The target is the quinol monooxygenase YgiN from Frondihabitans: MTMTVLLEMTLNTDVAGATEVIREVLTQTRDREGNTGIDILIDDDDPSKIVIVESWATVEARTAYAEWRQTPEGANRLGSIMAAPPVFRTFTEGIEL

The starting design is a 72-residue minibinder: GEIREISEEEAEEILERLRDEIKFRREAGGARIVFAYDEEEDIWYYLFIEEGKAWLYPAETEEEALEFVDAA

The two are predicted to dock like this:
Amino acid sequence: MTMTVLLEMTLNTDVAGATEVIREVLTQTRDREGNTGIDILIDDDDPSKIVIVESWATVEARTAYAEWRQTPEGANRLGSIMAAPPVFRTFTEGIEL
Amino acid sequence: GEIREISEEEAEEILERLRDEIKFRREAGGARIVFAYDEEEDIWYYLFIEEGKAWLYPAETEEEALEFVDAA
Repeated sequence: MTMTVLLEMTLNTDVAGATEVIREVLTQTRDREGNTGIDILIDDDDPSKIVIVESWATVEARTAYAEWRQTPEGANRLGSIMAAPPVFRTFTEGIEL
Repeated sequence: GEIREISEEEAEEILERLRDEIKFRREAGGARIVFAYDEEEDIWYYLFIEEGKAWLYPAETEEEALEFVDAA
């Protein structure tokens, strides 16, 4: 069962280097087994609003990735560039056209 | 809660005050990530500490603070 995850974040605009942090962390995500794509989208009206779209071949692959992020090797600093806690949304069902 | 910038010195003072209440520490990207509970204020602090400065988020619940840690 494929899975799509939306990570919705608001950048702390007082932090320099946010783009570099995003690239570092999401490159690791893209390279994880079972990831099939990453899109990093900037809101047209508010450039501090970022949506990251994660595509996963299976729910199990995303679960393993989340567990890896809980280990020292998977530690990341993405939270350091956010003004507030992120919002995650997950999708395993959809409507085909 | 609302994220704010504090000095590295101010962050170390908070960590010393709360040293027995630190829930975990991690390092990533050349910075320290610390999560601690202030029992007197009933506030969960998420701290991100870099050379020369730090960022503090005072969360009302443990779950709110952990969302920053699990942000990827």

The binder sets a β-sheet and its second helix against a site made largely of the target's residues 69 to 86, a stretch rich in loops and small side chains that also holds the charged R77. Every structure and binding outcome here is computed, and nothing has been measured. Each variant mutates the reference, the best binder so far, beginning with the starting design.

What does F24L + E50D + E67A + D70I do? Binder F24 has no steady target contact. E50 forms a salt bridge with the target's R77, while helix residues E67 and D70 respectively rest on its P85 and hydrogen-bond to its Q70. The modelled interaction gets stronger, and this becomes the reference. D50 keeps the bridge, A67 meets target P86, I70 grazes target Q70 and F88, and binder Y46 gains a hydrogen bond to the backbone of target G79. Removing acids near nonpolar rings may help, though no mutation is isolated.

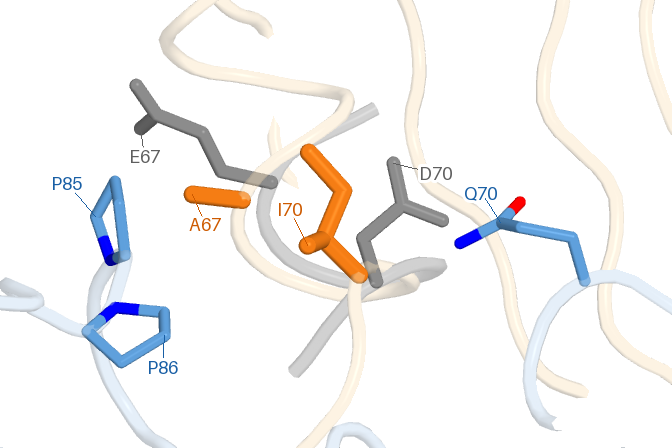
E67A and D70I near target Q70, P85 and P86, with old side chains gray, new ones orange and target residues blue. Only one of the repeated predictions is pictured each time, with dashes for its possible hydrogen bonds; only those that persist from model to model count as bonds in the text.

How about I3V + D50Q + Y57W? Binder I3 lies against the target's A83, D50 pairs with its R77, and Y57, on the fifth strand, covers its P85. The modelled interaction is much weaker, with no reliable placement of the binder. The lost charge, the shorter valine or the larger ring could each be responsible.

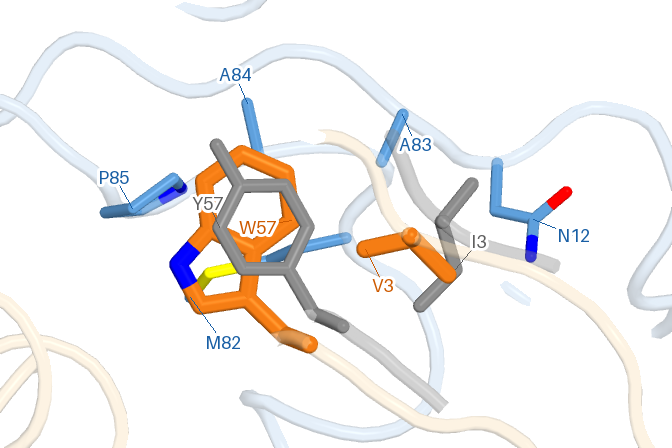
I3V and Y57W beside target N12 and M82 to P85.

What follows from A31L + A72G? Binder A31, on the third strand, only brushes the target's R77, and the terminal A72 hydrogen-bonds through its backbone to target Y65. The modelled interaction weakens. The binder's position becomes uncertain, leaving no contacts to explain why.

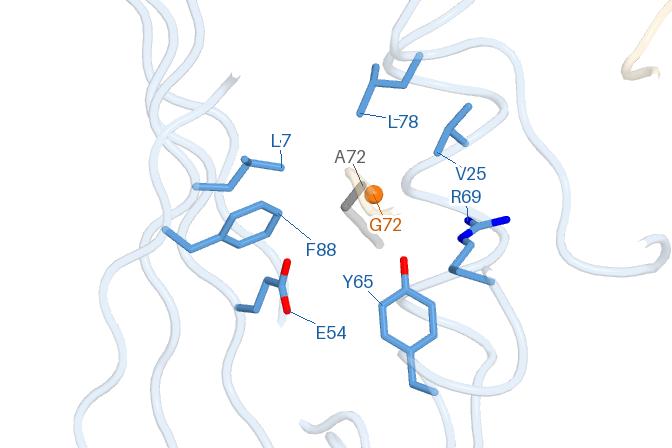
A72G among target residues including L7, Y65 and L78.

Where does I3W + D50W + I70T lead? The old residues touch the target's A83, bridge to its R77 and graze its Q70 and F88, respectively. The modelled interaction falls off sharply, and no convincing complex emerges. The bulky tryptophans may be hard to accommodate, and position 50 again loses its charge.

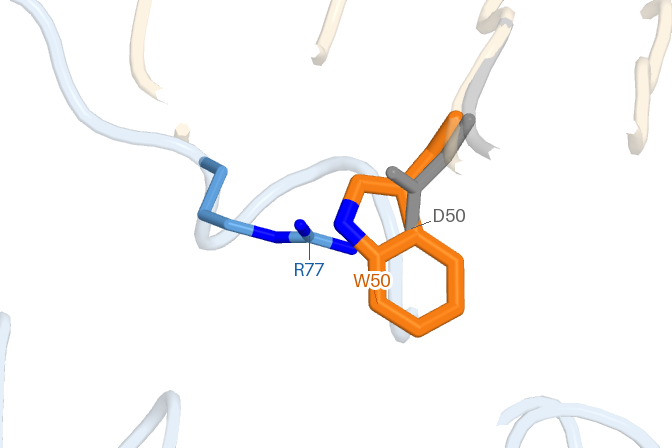
D50W beside target R77, with the variant laid onto the reference's pose.

What happens with R26L + Y57L? Binder R26, on the second strand, hydrogen-bonds to the backbone of target Q70, and Y57 sits on target P85. The result is a weaker modelled interaction. L26 nestles against the target's Q70, T71, P72 and A75, but L57 leaves P85 and only skims M82, while binder W55 loses target D14 and V15. Aromatic rings stack well on proline, so losing the tyrosine is a plausible cause.

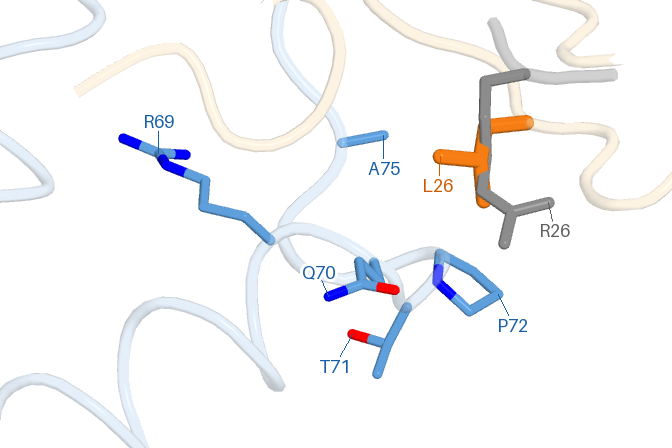
R26L alongside target R69 to P72 and A75.

And A28S + A31L? Binder A28 tucks against the target's A75, N76 and R77, and A31 lightly touches that same arginine. The modelled interaction gets far weaker, without a dependable binding geometry. A serine hydroxyl may be costly to bury here, although leucine's added bulk could also matter.

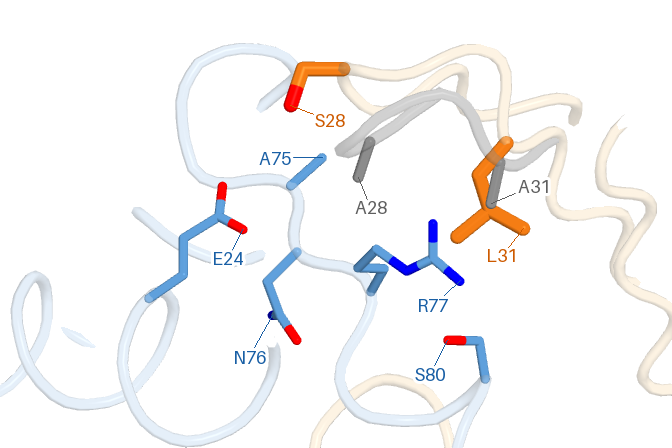
A28S and A31L near target A75, N76 and R77, with the variant laid onto the reference's pose.

What comes of A28L + F48Q? Binder A28 contacts target A75 to R77, and F48, on the fourth strand, leans on target S80. The modelled interaction is about the same, so the reference stays. L28 keeps alanine's partners, and Q48 adds a hydrogen bond to the backbone of S80. New packing elsewhere may offset the loss of the binder's R26 and Y46 hydrogen bonds and its D50 salt bridge, which appears not to be indispensable.

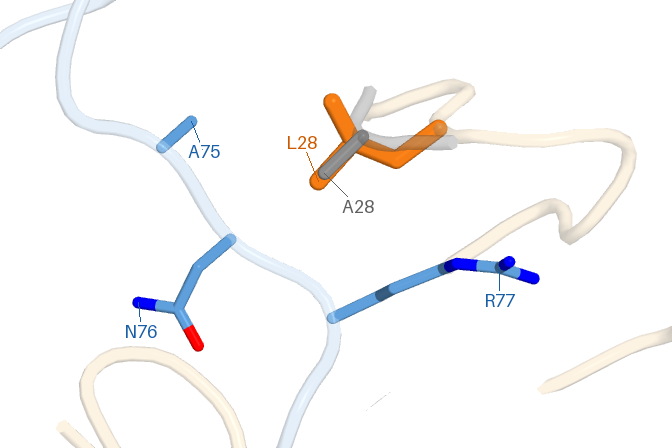
A28L against target A75, N76 and R77.

How does I3M + A72G fare? Binder I3 touches the target's A83, and A72 makes its backbone bond to target Y65. The modelled interaction strengthens, and both mutations carry forward. M3 and G72 retain those contacts, while binder R26 gains target T71 and P72, and I70 settles against target Q70. Flexible methionine may fit better than branched isoleucine. A72G also appeared in a weaker variant, so its company seems to matter.

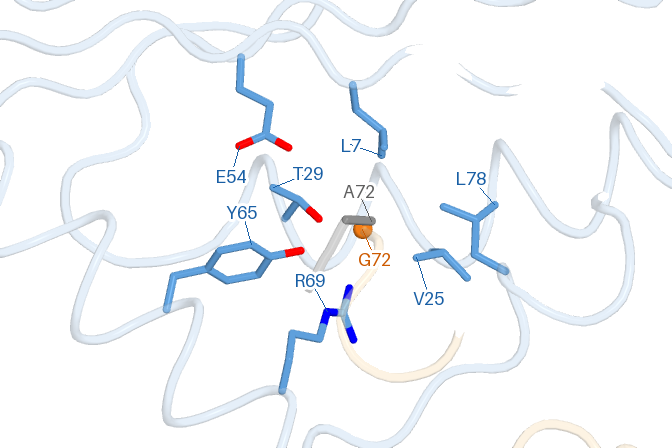
A72G surrounded by target residues including T29, Y65 and L78.

What about R26I + A31L? Binder R26 now lies along the target's T71, P72 and A75 while bonding to the backbone of its Q70, and A31 still just reaches its R77. A stronger modelled interaction makes this the new reference. I26 rests on target Q70 and P72, and L31 on target A75 and R77. Binder A28 shifts to target P72, and G29 loses its backbone bond to target R77. Since A31L featured in two weaker variants, leucine may fit only once its surroundings change.

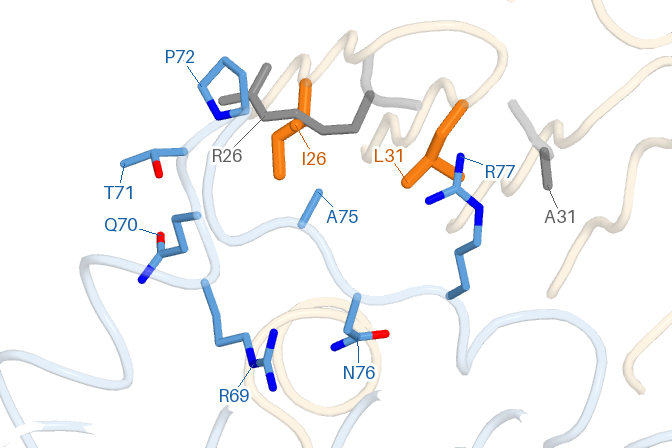
R26I and A31L along target R69 to P72 and A75 to R77.

What is the effect of G1S + W44F + F48Q + I70E? Binder G1 and W44 have no lasting target contacts. F48 covers the target's R77, G79 and S80, and I70 its A66, Q70 and F88. The modelled interaction holds roughly steady, and the reference is kept. Q48 stays against R77 and hydrogen-bonds to the backbones of G79 and S80, while E70 hydrogen-bonds to target Q70. Polar bonds seem to stand in for lost packing, without net gain.

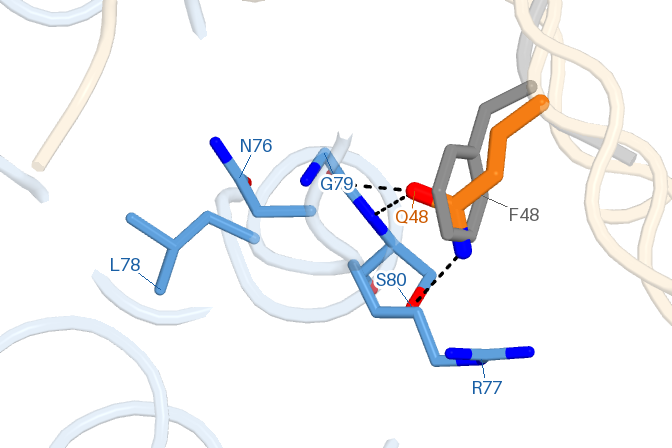
F48Q next to target N76 to S80.

How does the complex respond to Y46W + Y57E? Binder Y46 lies on the target's G79, and Y57 on its A84 and P85. The modelled interaction becomes much weaker, and the binder cannot be placed with confidence. Glutamate is probably a poor match for alanine and proline, and tryptophan may crowd the glycine.

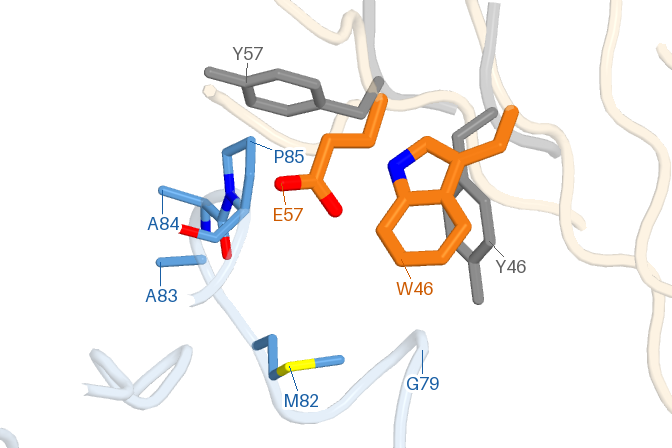
Y46W and Y57E near target G79 and M82 to P85, with the variant laid onto the reference's pose.

What does V69Q + A71F bring? Binder V69 touches the target's Q70, and both V69 and A71 make backbone hydrogen bonds to its N76. The modelled interaction gets weaker. Q69 adds a bond to N76, and F71 reaches target L7, V25, L78 and F88. However, binder L66 loses target Q70, I26 loses target P72, and F68 loses its backbone bond to N76. Fitting the larger side chains may displace the helix.

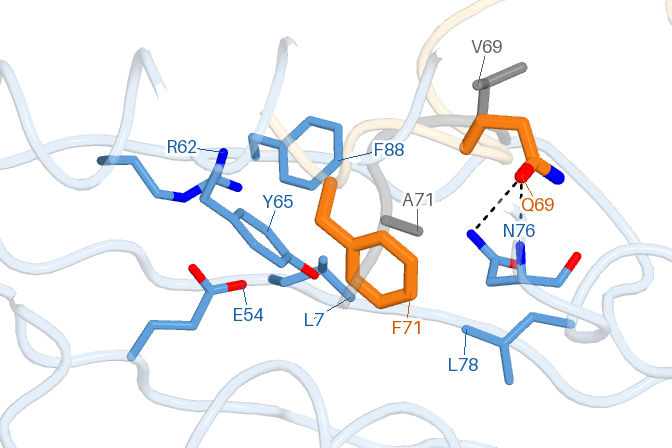
A71F and V69Q among target residues including L7, N76, L78 and F88.

What happens with G1S + E2R + E51D? None of these binder loop residues holds a steady contact with the target. The modelled interaction grows stronger, and all three mutations are kept. R2 skims target N12, T13, D14 and A83, binder M3 gains a backbone-to-backbone hydrogen bond with A83, and binder A71 meets target L7. A positive charge near the acidic D14 could help, though the contact is faint.

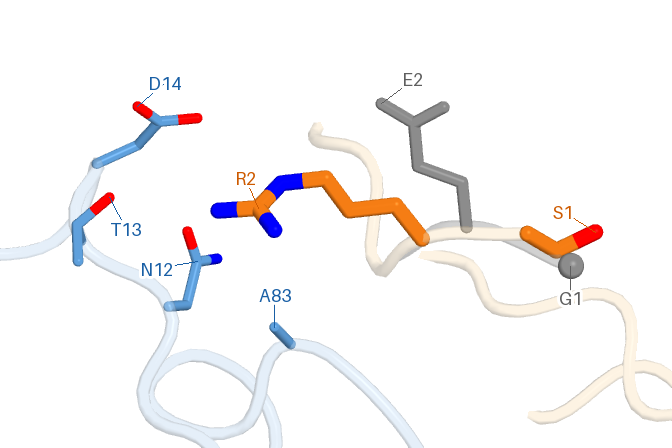
E2R and G1S near target N12, T13, D14 and A83.

How about R2Y + I26M + L31N? Binder R2 brushes the target's N12 to D14 and A83, I26 contacts its Q70, and L31 its A75 and R77. The modelled interaction weakens greatly. Y2 only grazes A83, M26 moves to A75, and N31 scarcely reaches R77. The binder's D50 salt bridge also disappears. Replacing leucine with a polar residue may loosen the packing around the arginine, though all three mutations could contribute.

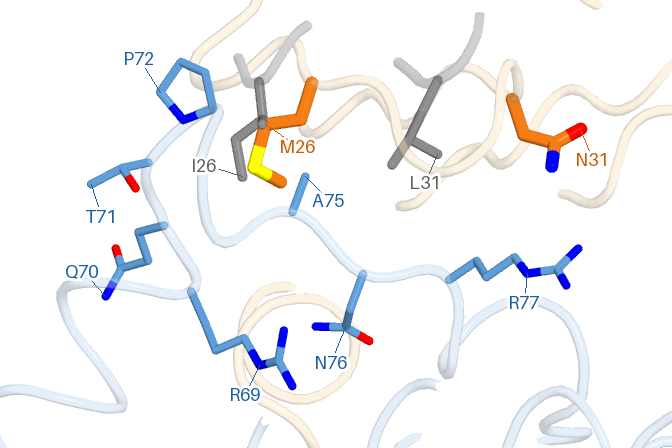
I26M and L31N beside target Q70, P72, A75 and R77.

Where does I26N + W55E + Y57K leave things? Binder I26 sits on the target's Q70, W55 on its V15 and S80, and Y57 on its A84 and P85. The modelled interaction is far weaker, with no trustworthy arrangement of the chains. Swapping these largely nonpolar side chains for polar or charged ones probably strips away much of the packing surface.

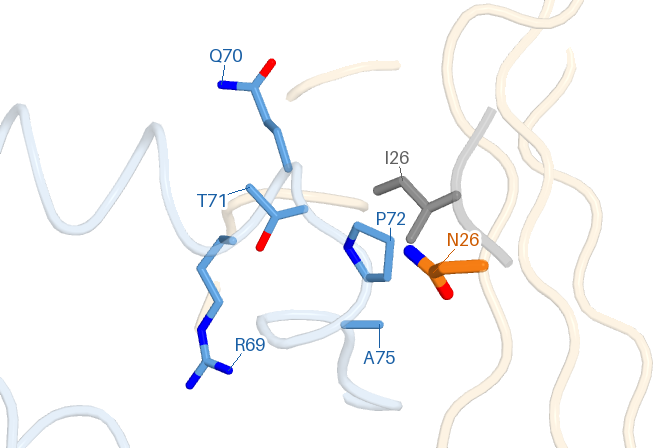
I26N near target R69 to P72 and A75.

What does F35I + E60K change? Neither binder F35, on the third strand, nor E60, in a loop, steadily touches the target. The modelled interaction gets stronger, giving a new reference. The new residues make no steady contact either, so the interface offers no explanation. An effect on the binder's own fold or charge is possible.

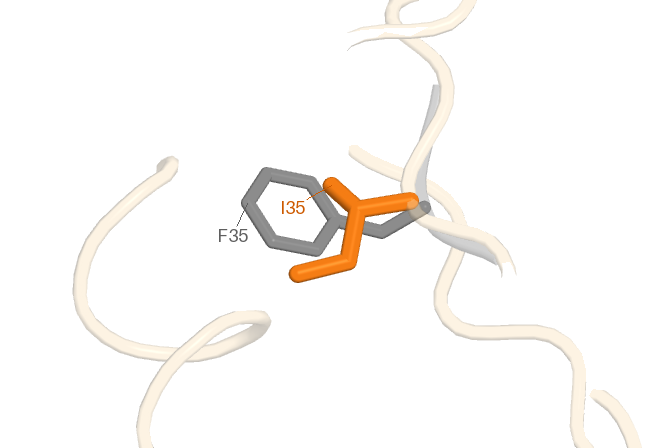
F35I, with no target residue close enough to be drawn.

And F48K + W55H + V69Q? Binder F48 spans the target's R77, G79 and S80, W55 its V15 and S80, and V69 touches its Q70 and bonds to its N76. The modelled interaction drops steeply. K48 hydrogen-bonds to S80 but leaves R77 and G79, H55 loses V15, and Q69 bonds to the backbone of target R69. Binder F68 and A71 lose their backbone bonds to N76. Lysine may be repelled by R77, and histidine covers less surface than tryptophan.

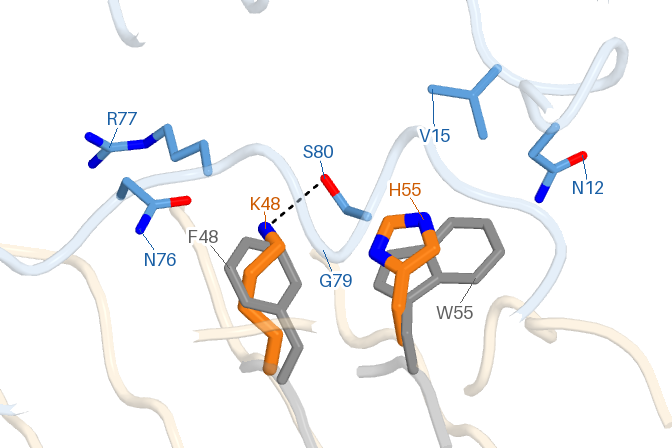
F48K and W55H near target V15, R77, G79 and S80.

The best design overall is the one reached with F35I + E60K: SRMREISEEEAEEILERLRDEIKLRIEAGGLRIVIAYDEEEDIWYYLFIDDGKAWLYPAKTEEEALAFVIAG

Its modelled interaction is far stronger than the starting design's, and its interface is predicted with confidence.

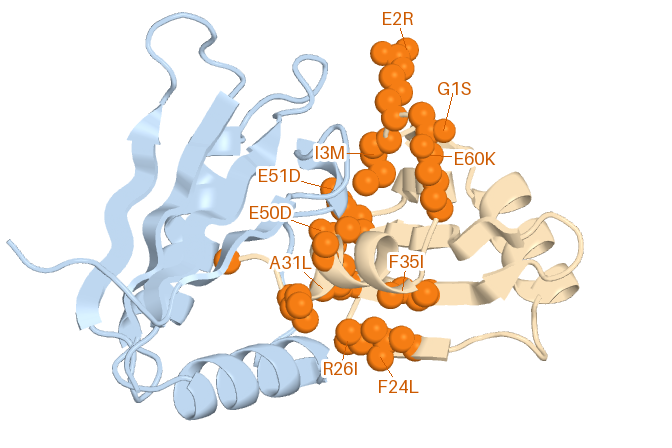
The final complex, with the target pale blue, the binder pale orange and side chains that differ from the start as orange spheres.

So what does this target want? The predictions favor a largely nonpolar sheet face, with binder I26 on target Q70, L31 on R77, Y46 on G79, W55 on V15 and S80, and Y57 on A84 and P85. Binder position 48 accepts phenylalanine or a hydrogen-bonding glutamine, and an acid at 50 complements target R77. At the N-terminus, binder M3 packs on target A83 and pairs with its backbone.

At the other end, the predictions favor binder A67 and F68 against the target's P86, with F68 also covering M82, A84 and P85, and I70 against its A66, Q70 and F88. The small A71 and G72 finish a run of backbone hydrogen bonds involving the target's T29, R62, Y65 and N76.

They disfavor replacing binder W55 or Y57, polar residues at 26, 28 or 31 other than the original arginine, lysine at 48, glutamine at 69 and a bulky ring at 71. Each of these was tried alongside other mutations, so the warnings apply most firmly to the combinations.